Mutations in a nanobody designed against a LytTR-type domain protein

The target is an HTH LytTR-type domain-containing protein from Blautia wexlerae.

Target sequence: MTLNDVDYLEAQNKQVLVCLSNGTTLKIRELFAKCEGVFTPAKGFFKCHRSYIVNLSHIKQFTRTMVTTGISSVPISRNNYSAFKDAYFSYMFDSNSG

Starting nanobody, numbered sequentially along the chain: QVQLAETGGGLVQPGGARTLSCAASESILRFKIMGWYRQAPGKPRELVAEILSPGVIIYGDSLKGRFTISRDNAANTVNLQMNNLAPEDTALYYCNAFTSPTPSGDEYWGQGTQVTVSS

In silico complex, binder last:
């Protein structure tokens, strides 16, 4: 498994679910906070909700409250939308502005 | 000097459907963001939908999954399919485009097309 295989992570009661783009879900016994240190903004990931980290390169669409990667949607925290949108636009447009 | 022209507005019955089209005077491929906004009387302008150059879509909060934005490169248009229309969808609908989201990018607006959902 590489980082590019991952659509999003979900914190779930002493486990982290790793949802892959091929539809497979992996369960890992790890603290979500430790996953935040691996799945970082520098690697193209963003913590959009206290319980979710999304792969910015796998986003298909979003609203103020939800982001979709393939057929699955995960929530965006009410106060995190502006930061999420800024991070996504920087990820998508700042590195290749020419 | 870029011109955006909206078409497809008009009167529609509740539950009906309508497709709005936005034609650009230049290739739509030069815009990193194109989309639709709407403004009802006495309300602020609100986002309906945006489509980004890689194809990612941002939808506004009020749509309840009834609207779909798409890009037609062959026709050089950005289209808004509106389904199950209700009186609250009555508004002036504007096409919008950005060459880039950075401060050096240019923003363009159409003049708008009215959609009126009768009771």
């Amino acid at each position: 498994m590489t980082l590019n295989d991952v659509d999003y992570l979900e914190a779930q009661n002493k486990q982290v679910l790793v949802c892959l783009s091929n539809g497979t879900t992996l369960k890992i016994r790890e603290l979500f906070a430790k996953c935040e240190g691996v799945f970082t903004p520098a690697k193209g990931f963003f913590k959009c909700h206290r319980s979710y980290i999304v792969n910015l390169s796998h986003i298909k669409q979003f609203t103020r409250t939800m982001v979709t990667t393939g057929i699955s949607s995960v929530p965006i925290s009410r106060n995190n939308y502006s930061a999420f949108k800024d991070a996504y636009f920087s990820y998508m447009f700042d590195s290749n502005s020419g | 000097q870029v011109q955006l022209a909206e078409t497809g507005g008009g009167l529609v019955q509740p539950g009906g459907a309508r497709t709005l089209s936005c034609a650009a005077s230049e290739s739509i491929l030069r815009f990193k963001i194109m989309g639709w906004y709407r403004q009802a009387p006495g309300k602020p302008r609100e986002l309906v939908a945006e489509i980004l150059s890689p194809g990612v879509i941002i939808y506004g909060d009020s749509l309840k999954g009834r609207f779909t934005i798409s890009r037609d490169n062959a026709a050089n248009t950005v289209n808004l399919q509106m389904n199950n229309l209700a009186p609250e969808d009555t508004a002036l609908y504007y096409c919008n485009a950005f060459t880039s989201p950075t401060p050096s990018g240019d923003e363009y607006w159409g003049q708008g097309t009215q959609v009126t959902v009768s009771s």

All structures and outcomes described here are computed predictions, not laboratory measurements.

1. The P54N mutation is predicted to improve binding relative to the starting design. In the nanobody's CDR2, Pro54 rests against target Met92, whereas Asn54 forms a hydrogen bond with Tyr88 of the same helix. Nanobody Val56 also gains contact with target Phe62. The amide offers a polar interaction that proline cannot, and removing the ring may help the loop settle. P54N is carried forward.

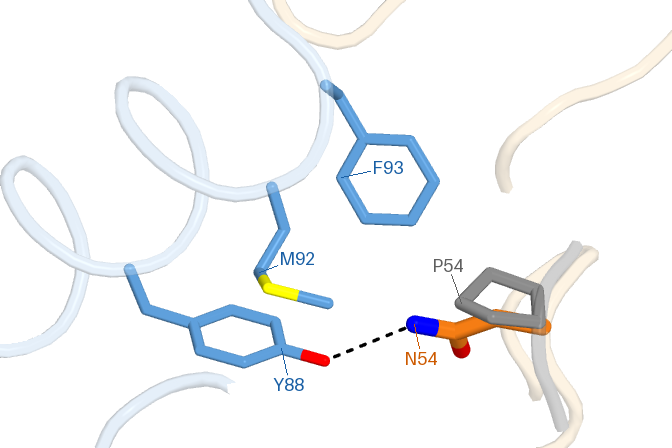
P54N beside target Tyr88, Met92 and Phe93, with the old side chain in gray, the new one in orange and target residues in blue. Only one of the repeated predictions is pictured each time, with dashes for its possible hydrogen bonds; only those that persist from model to model count as bonds in the text.

2. The predicted affinity of the S100G mutant falls behind that of the best design so far. Ser100, in CDR3, has no consistent contact with the target, and Gly100 only grazes target Phe93. The neighbouring Pro101 loses its contact with target Phe89, which suggests that a more flexible loop positions this proline less well. Serine is retained.

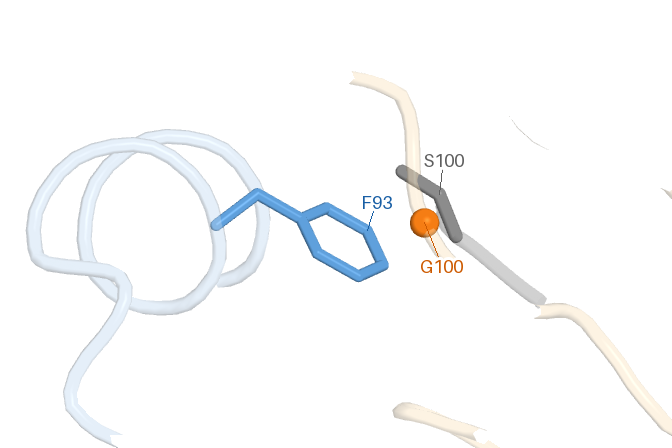
The S100G site with target Phe93.

3. The L52M+S53K mutant is predicted to bind far more weakly than the best design so far. In CDR2, Met52 touches the same target residues as Leu52, namely Tyr88, Phe89 and Phe93, while Lys53 gives up serine's marginal contact with Phe93. The hydrogen bond from nanobody Asn54 to Tyr88 disappears, as does the contact of Val56 with target Phe62. The loop seems to sit less well, but this mutant alone cannot show which mutation is responsible. Neither is kept.

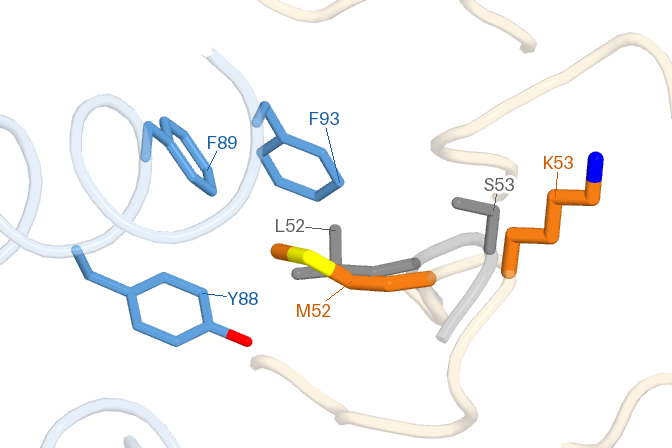
L52M+S53K with target Tyr88, Phe89 and Phe93.

4. The L52F mutant is expected to associate with the target much less readily than the best design so far. Nanobody Leu52 fits against three aromatic rings of the target helix, and with phenylalanine in its place no reliable bound arrangement emerges. A large, flat ring probably does not fit where the branched leucine does, although both are hydrophobic. Leucine stays.

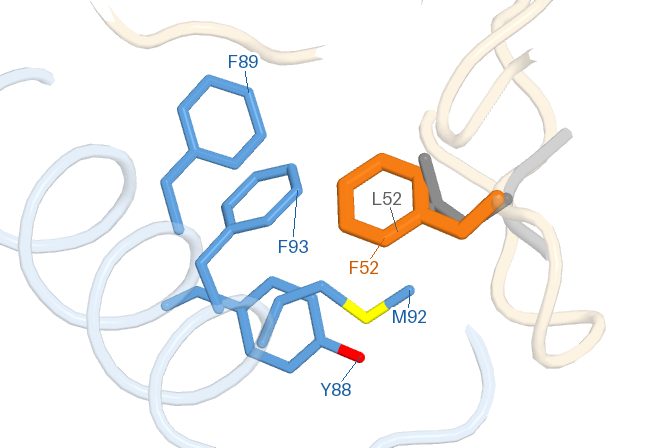
L52F among target Tyr88, Phe89, Met92 and Phe93.

5. The I58R mutation severely compromises predicted affinity. Ile58, in CDR2, lies against Phe62 of the target's strand and Phe89 of its helix, bridging the two elements. The arginine mutant cannot be placed on the target with confidence, plausibly because a long, charged side chain is costly to bury between two phenylalanines. The mutation is discarded.

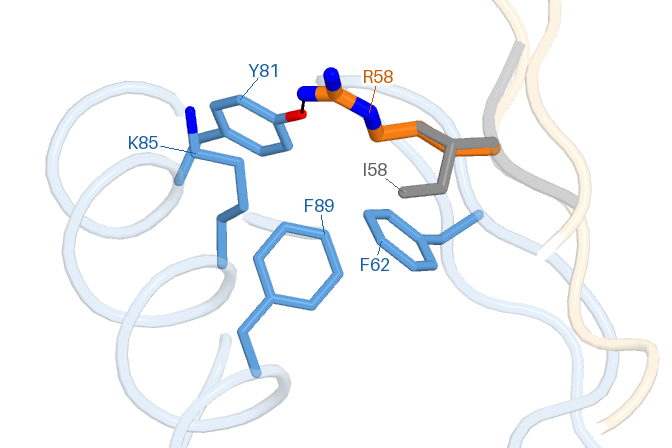
I58R with target Phe62, Tyr81, Lys85 and Phe89.

6. With L52M alone, modelled binding becomes much worse than in the best design so far. Nanobody Met52 still reaches target Phe89 and Phe93 but lacks leucine's contact with Tyr88. This mutation is thus sufficient for a large loss without S53K. Since the double mutant keeps the Tyr88 contact and also fares badly, the likelier cause is a generally poorer fit of the flexible, unbranched chain. Leu52 remains.

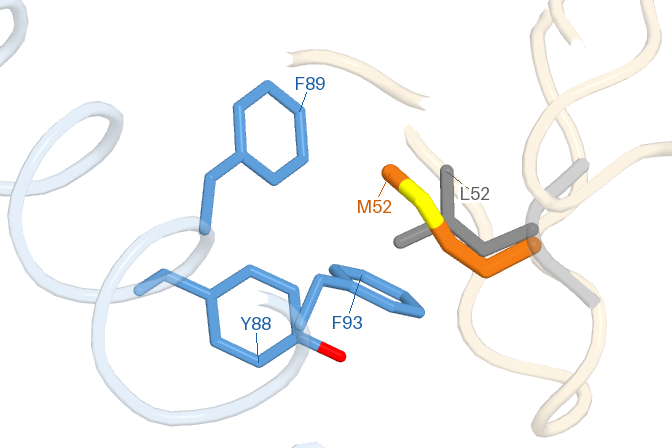
L52M with target Tyr88, Phe89 and Phe93.

7. The V56W mutation greatly reduces predicted binding relative to the best design so far. In that design, Val56 of CDR2 nestles among target Ile59, Lys60, Phe62 and Tyr88. Tryptophan leaves the position of the nanobody uncertain, and its indole is presumably too bulky for this space. It is not adopted.

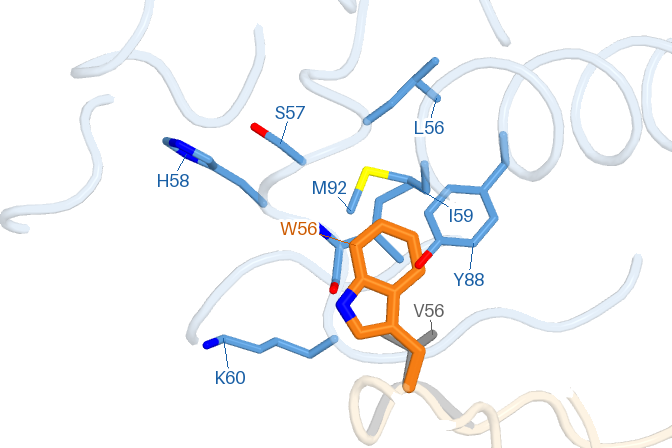
The V56W mutant overlaid on the earlier design's pose, with target residues including Ile59, Lys60, Tyr88 and Met92.

8. The computed affinity of the V56M mutant comes out far behind that of the best design so far. Again no dependable complex is obtained, so there are no new contacts to compare with valine's. Methionine is slimmer than tryptophan but longer than valine, suggesting that even a pliable extension is hard to accommodate. Valine stays.

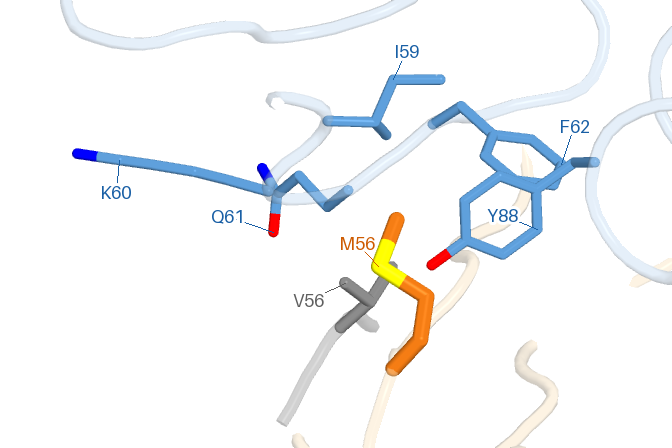
V56M with target Ile59, Lys60, Gln61, Phe62 and Tyr88.

9. The L52G mutant is predicted to bind far more weakly than the best design so far. Glycine removes the side chain that covers target Tyr88, Phe89 and Phe93, and the mutant has no well-defined binding mode. Taken with the phenylalanine and methionine mutants, this implies that nanobody position 52 needs both hydrophobic bulk and a particular shape. The mutation is dropped.

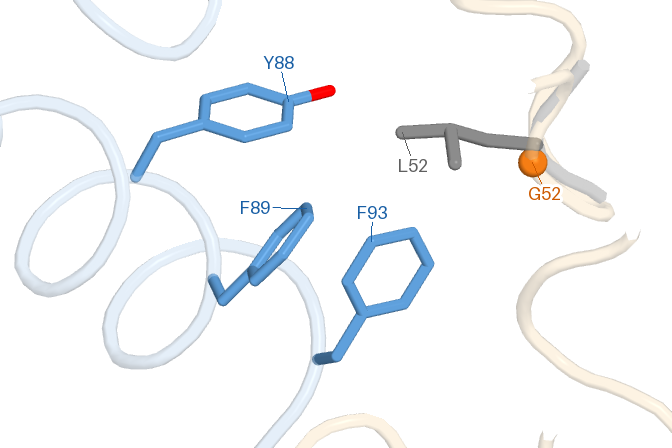
The L52G site with target Tyr88, Phe89 and Phe93.

10. The Y59L mutant is expected to associate more readily than the best design so far. Tyr59, in CDR2, leans on target Gln61 and forms a main-chain hydrogen bond with target Phe62. Leu59 preserves the hydrogen bond and loses the Gln61 contact. The aromatic ring therefore appears dispensable, although the contacts do not explain the gain. Y59L joins P54N in the best design so far.

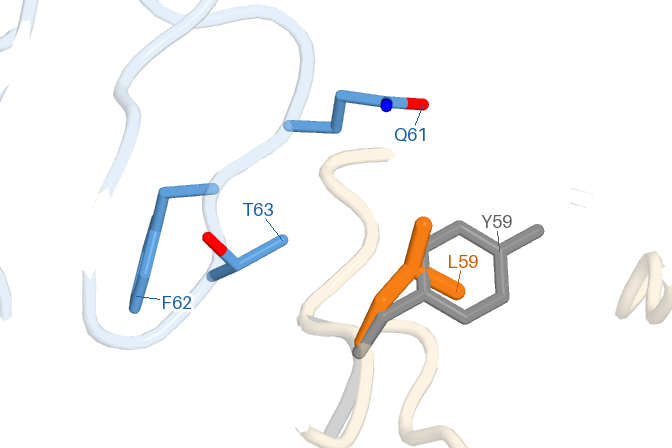
Y59L beside target Gln61, Phe62 and Thr63.

11. The E50D mutation leaves predicted affinity essentially unchanged. Glu50, in CDR2, only brushes target Lys85, and the shorter aspartate makes no lasting contact. Despite the opposite charges, the glutamate's contact seems to contribute little. Glu50 is retained.

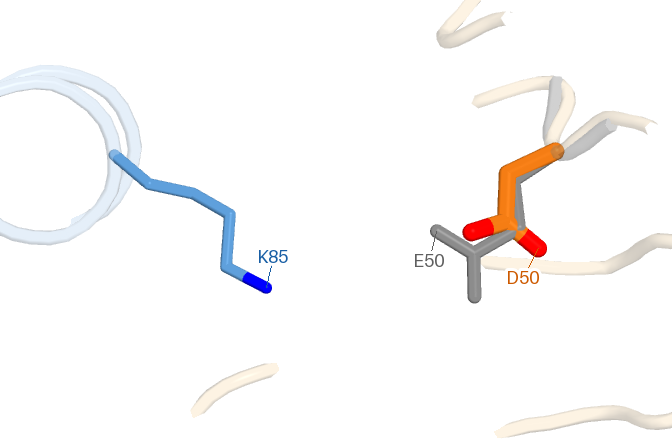
E50D near target Lys85.

12. With V56L, modelled binding becomes much worse than in the best design so far. Nanobody Leu56 touches target Ile59, Lys60, Phe62 and Tyr88, just as valine does, and nanobody Ile57 even gains a contact with target Gln61. These contacts do not account for the loss. However, every larger residue tried here fares badly, pointing to a tight space or a backbone that prefers the β-branched valine. Val56 is kept.

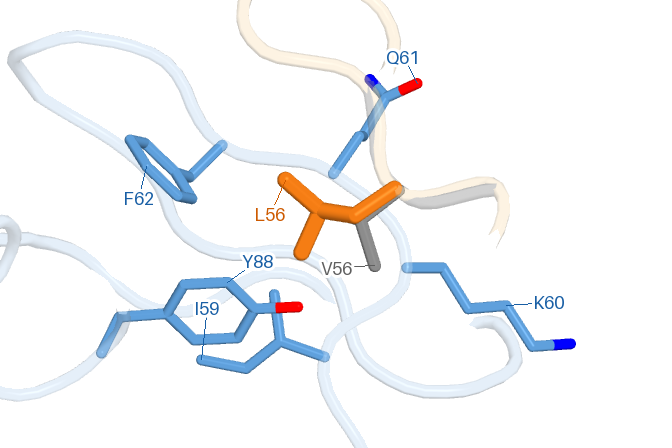
V56L with target Ile59, Lys60, Gln61, Phe62 and Tyr88.

13. The I57T mutation does essentially nothing to predicted binding relative to the best design so far. Both residues at this CDR2 position form main-chain hydrogen bonds with target Lys60 and Phe62. Threonine adds a hydrogen bond to target Gln61, which nanobody Leu59 now also touches. An exposed hydrogen bond may merely replace one with water, bringing little net benefit. Ile57 stays for now.

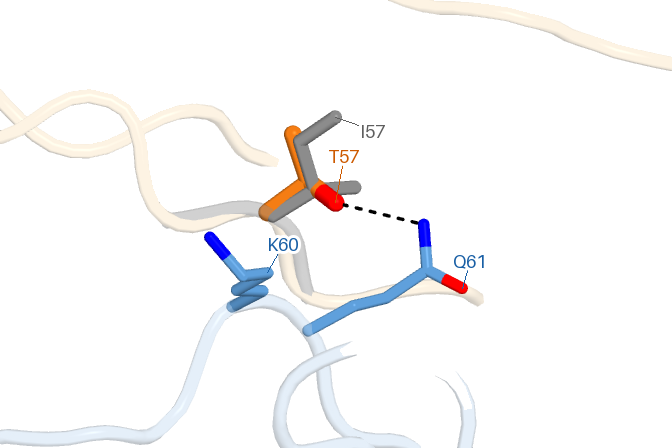
I57T beside target Lys60 and Gln61.

14. The predicted affinity of the N54D mutant comes out behind that of the best design so far. Nanobody Asp54 preserves the hydrogen bond to target Tyr88 and adds contact with Phe93. As the two side chains are nearly identical in shape, the loss probably reflects the cost of placing a negative charge against a largely nonpolar helix face. Asn54 is retained.

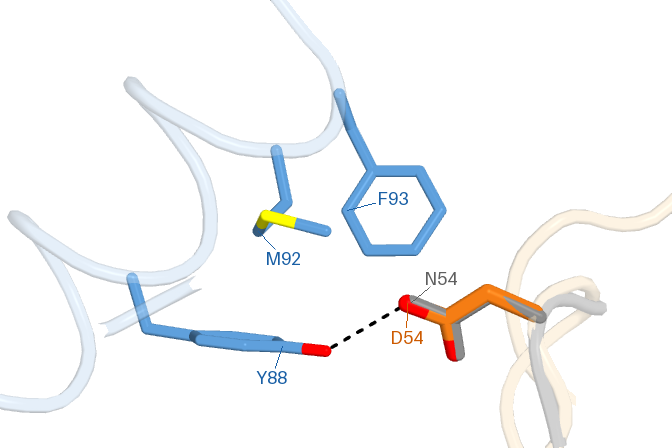
N54D with target Tyr88, Met92 and Phe93.

15. The L52E+I57V mutant is predicted to bind far more weakly than the best design so far. No trustworthy complex emerges, so neither position 52's packing on the target helix nor position 57's bonds to the target strand can be confirmed. A carboxylate among the aromatic rings is the likelier cause, given the sensitivity of Leu52, but the two mutations are not tested separately. Both are discarded.

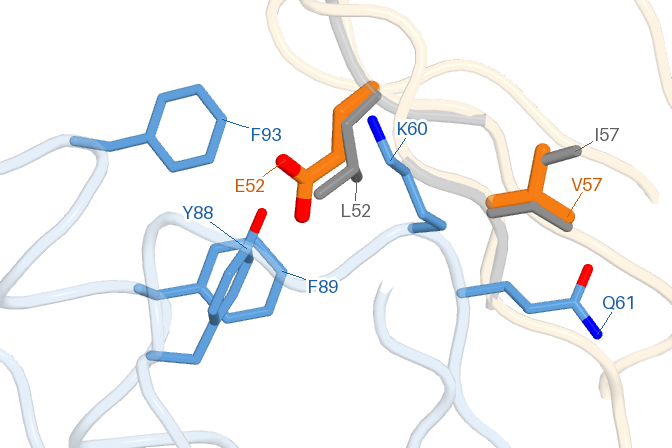
The L52E+I57V mutant overlaid on the earlier design's pose, with target Lys60, Gln61, Tyr88, Phe89 and Phe93.

16. The I57L+P101V mutant is expected to associate more readily than the best design so far. Leu57 in CDR2 maintains the main-chain hydrogen bonds to target Lys60 and Phe62, and Val101 in CDR3 lies against target Phe89 and Phe93, as proline does. Ile33 in CDR1 loses its contact with Phe89. Subtler packing or a change in loop shape may be involved, but the contacts do not explain the improvement, and neither mutation can be credited alone. Both are carried forward.

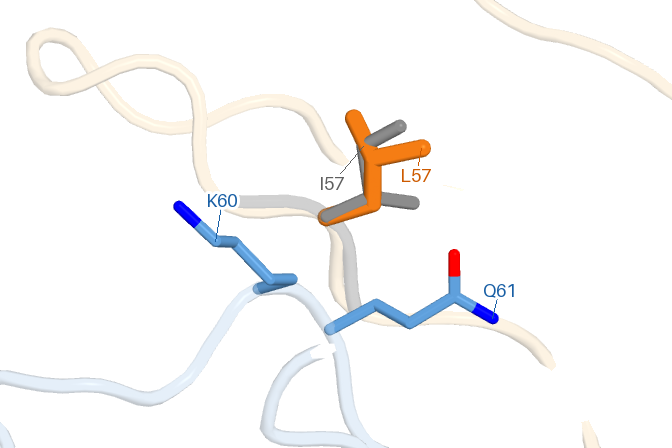
I57L beside target Lys60 and Gln61.

The best design overall carries P54N+I57L+Y59L+P101V. It is predicted to bind far better than the starting nanobody, and its interface is modelled with confidence.

Final sequence: QVQLAETGGGLVQPGGARTLSCAASESILRFKIMGWYRQAPGKPRELVAEILSNGVLILGDSLKGRFTISRDNAANTVNLQMNNLAPEDTALYYCNAFTSVTPSGDEYWGQGTQVTVSS

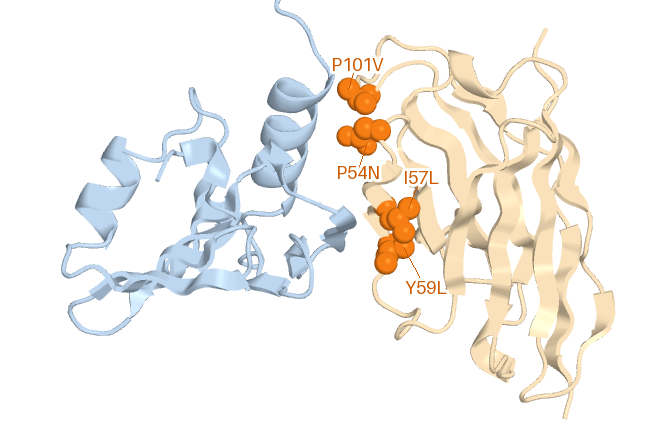
The final complex, with the target in pale blue, the nanobody in pale orange and the side chains that differ from the start as orange spheres.

The predictions favor a binder that covers the target's aromatic residues Phe62, Tyr88, Phe89 and Phe93 with closely fitted aliphatic side chains while pairing with the strand at Lys60 and Phe62. CDR2 carries most of this interface, with leucine at position 52, the compact valine at 56 and isoleucine at 58. At position 54, a neutral asparagine that hydrogen-bonds to target Tyr88 is preferred over proline or aspartate.

Nanobody positions 57 and 59 bond to the strand through their main chains and allow more variety, with leucine at both in the final design. In CDR3, valine or proline at 101 covers target Phe89 and Phe93, and serine is favored over glycine at 100. Nanobody Lys32 touches target Phe93 and framework Asp61 meets target Arg64, though neither is tested by mutation.

The changes to avoid, on these predictions, are enlarging Val56, reshaping or removing the side chain of Leu52, and introducing charge against the aromatic surface at positions 54, 58 and probably 52. Additional contacts with target Gln61 bring no evident advantage.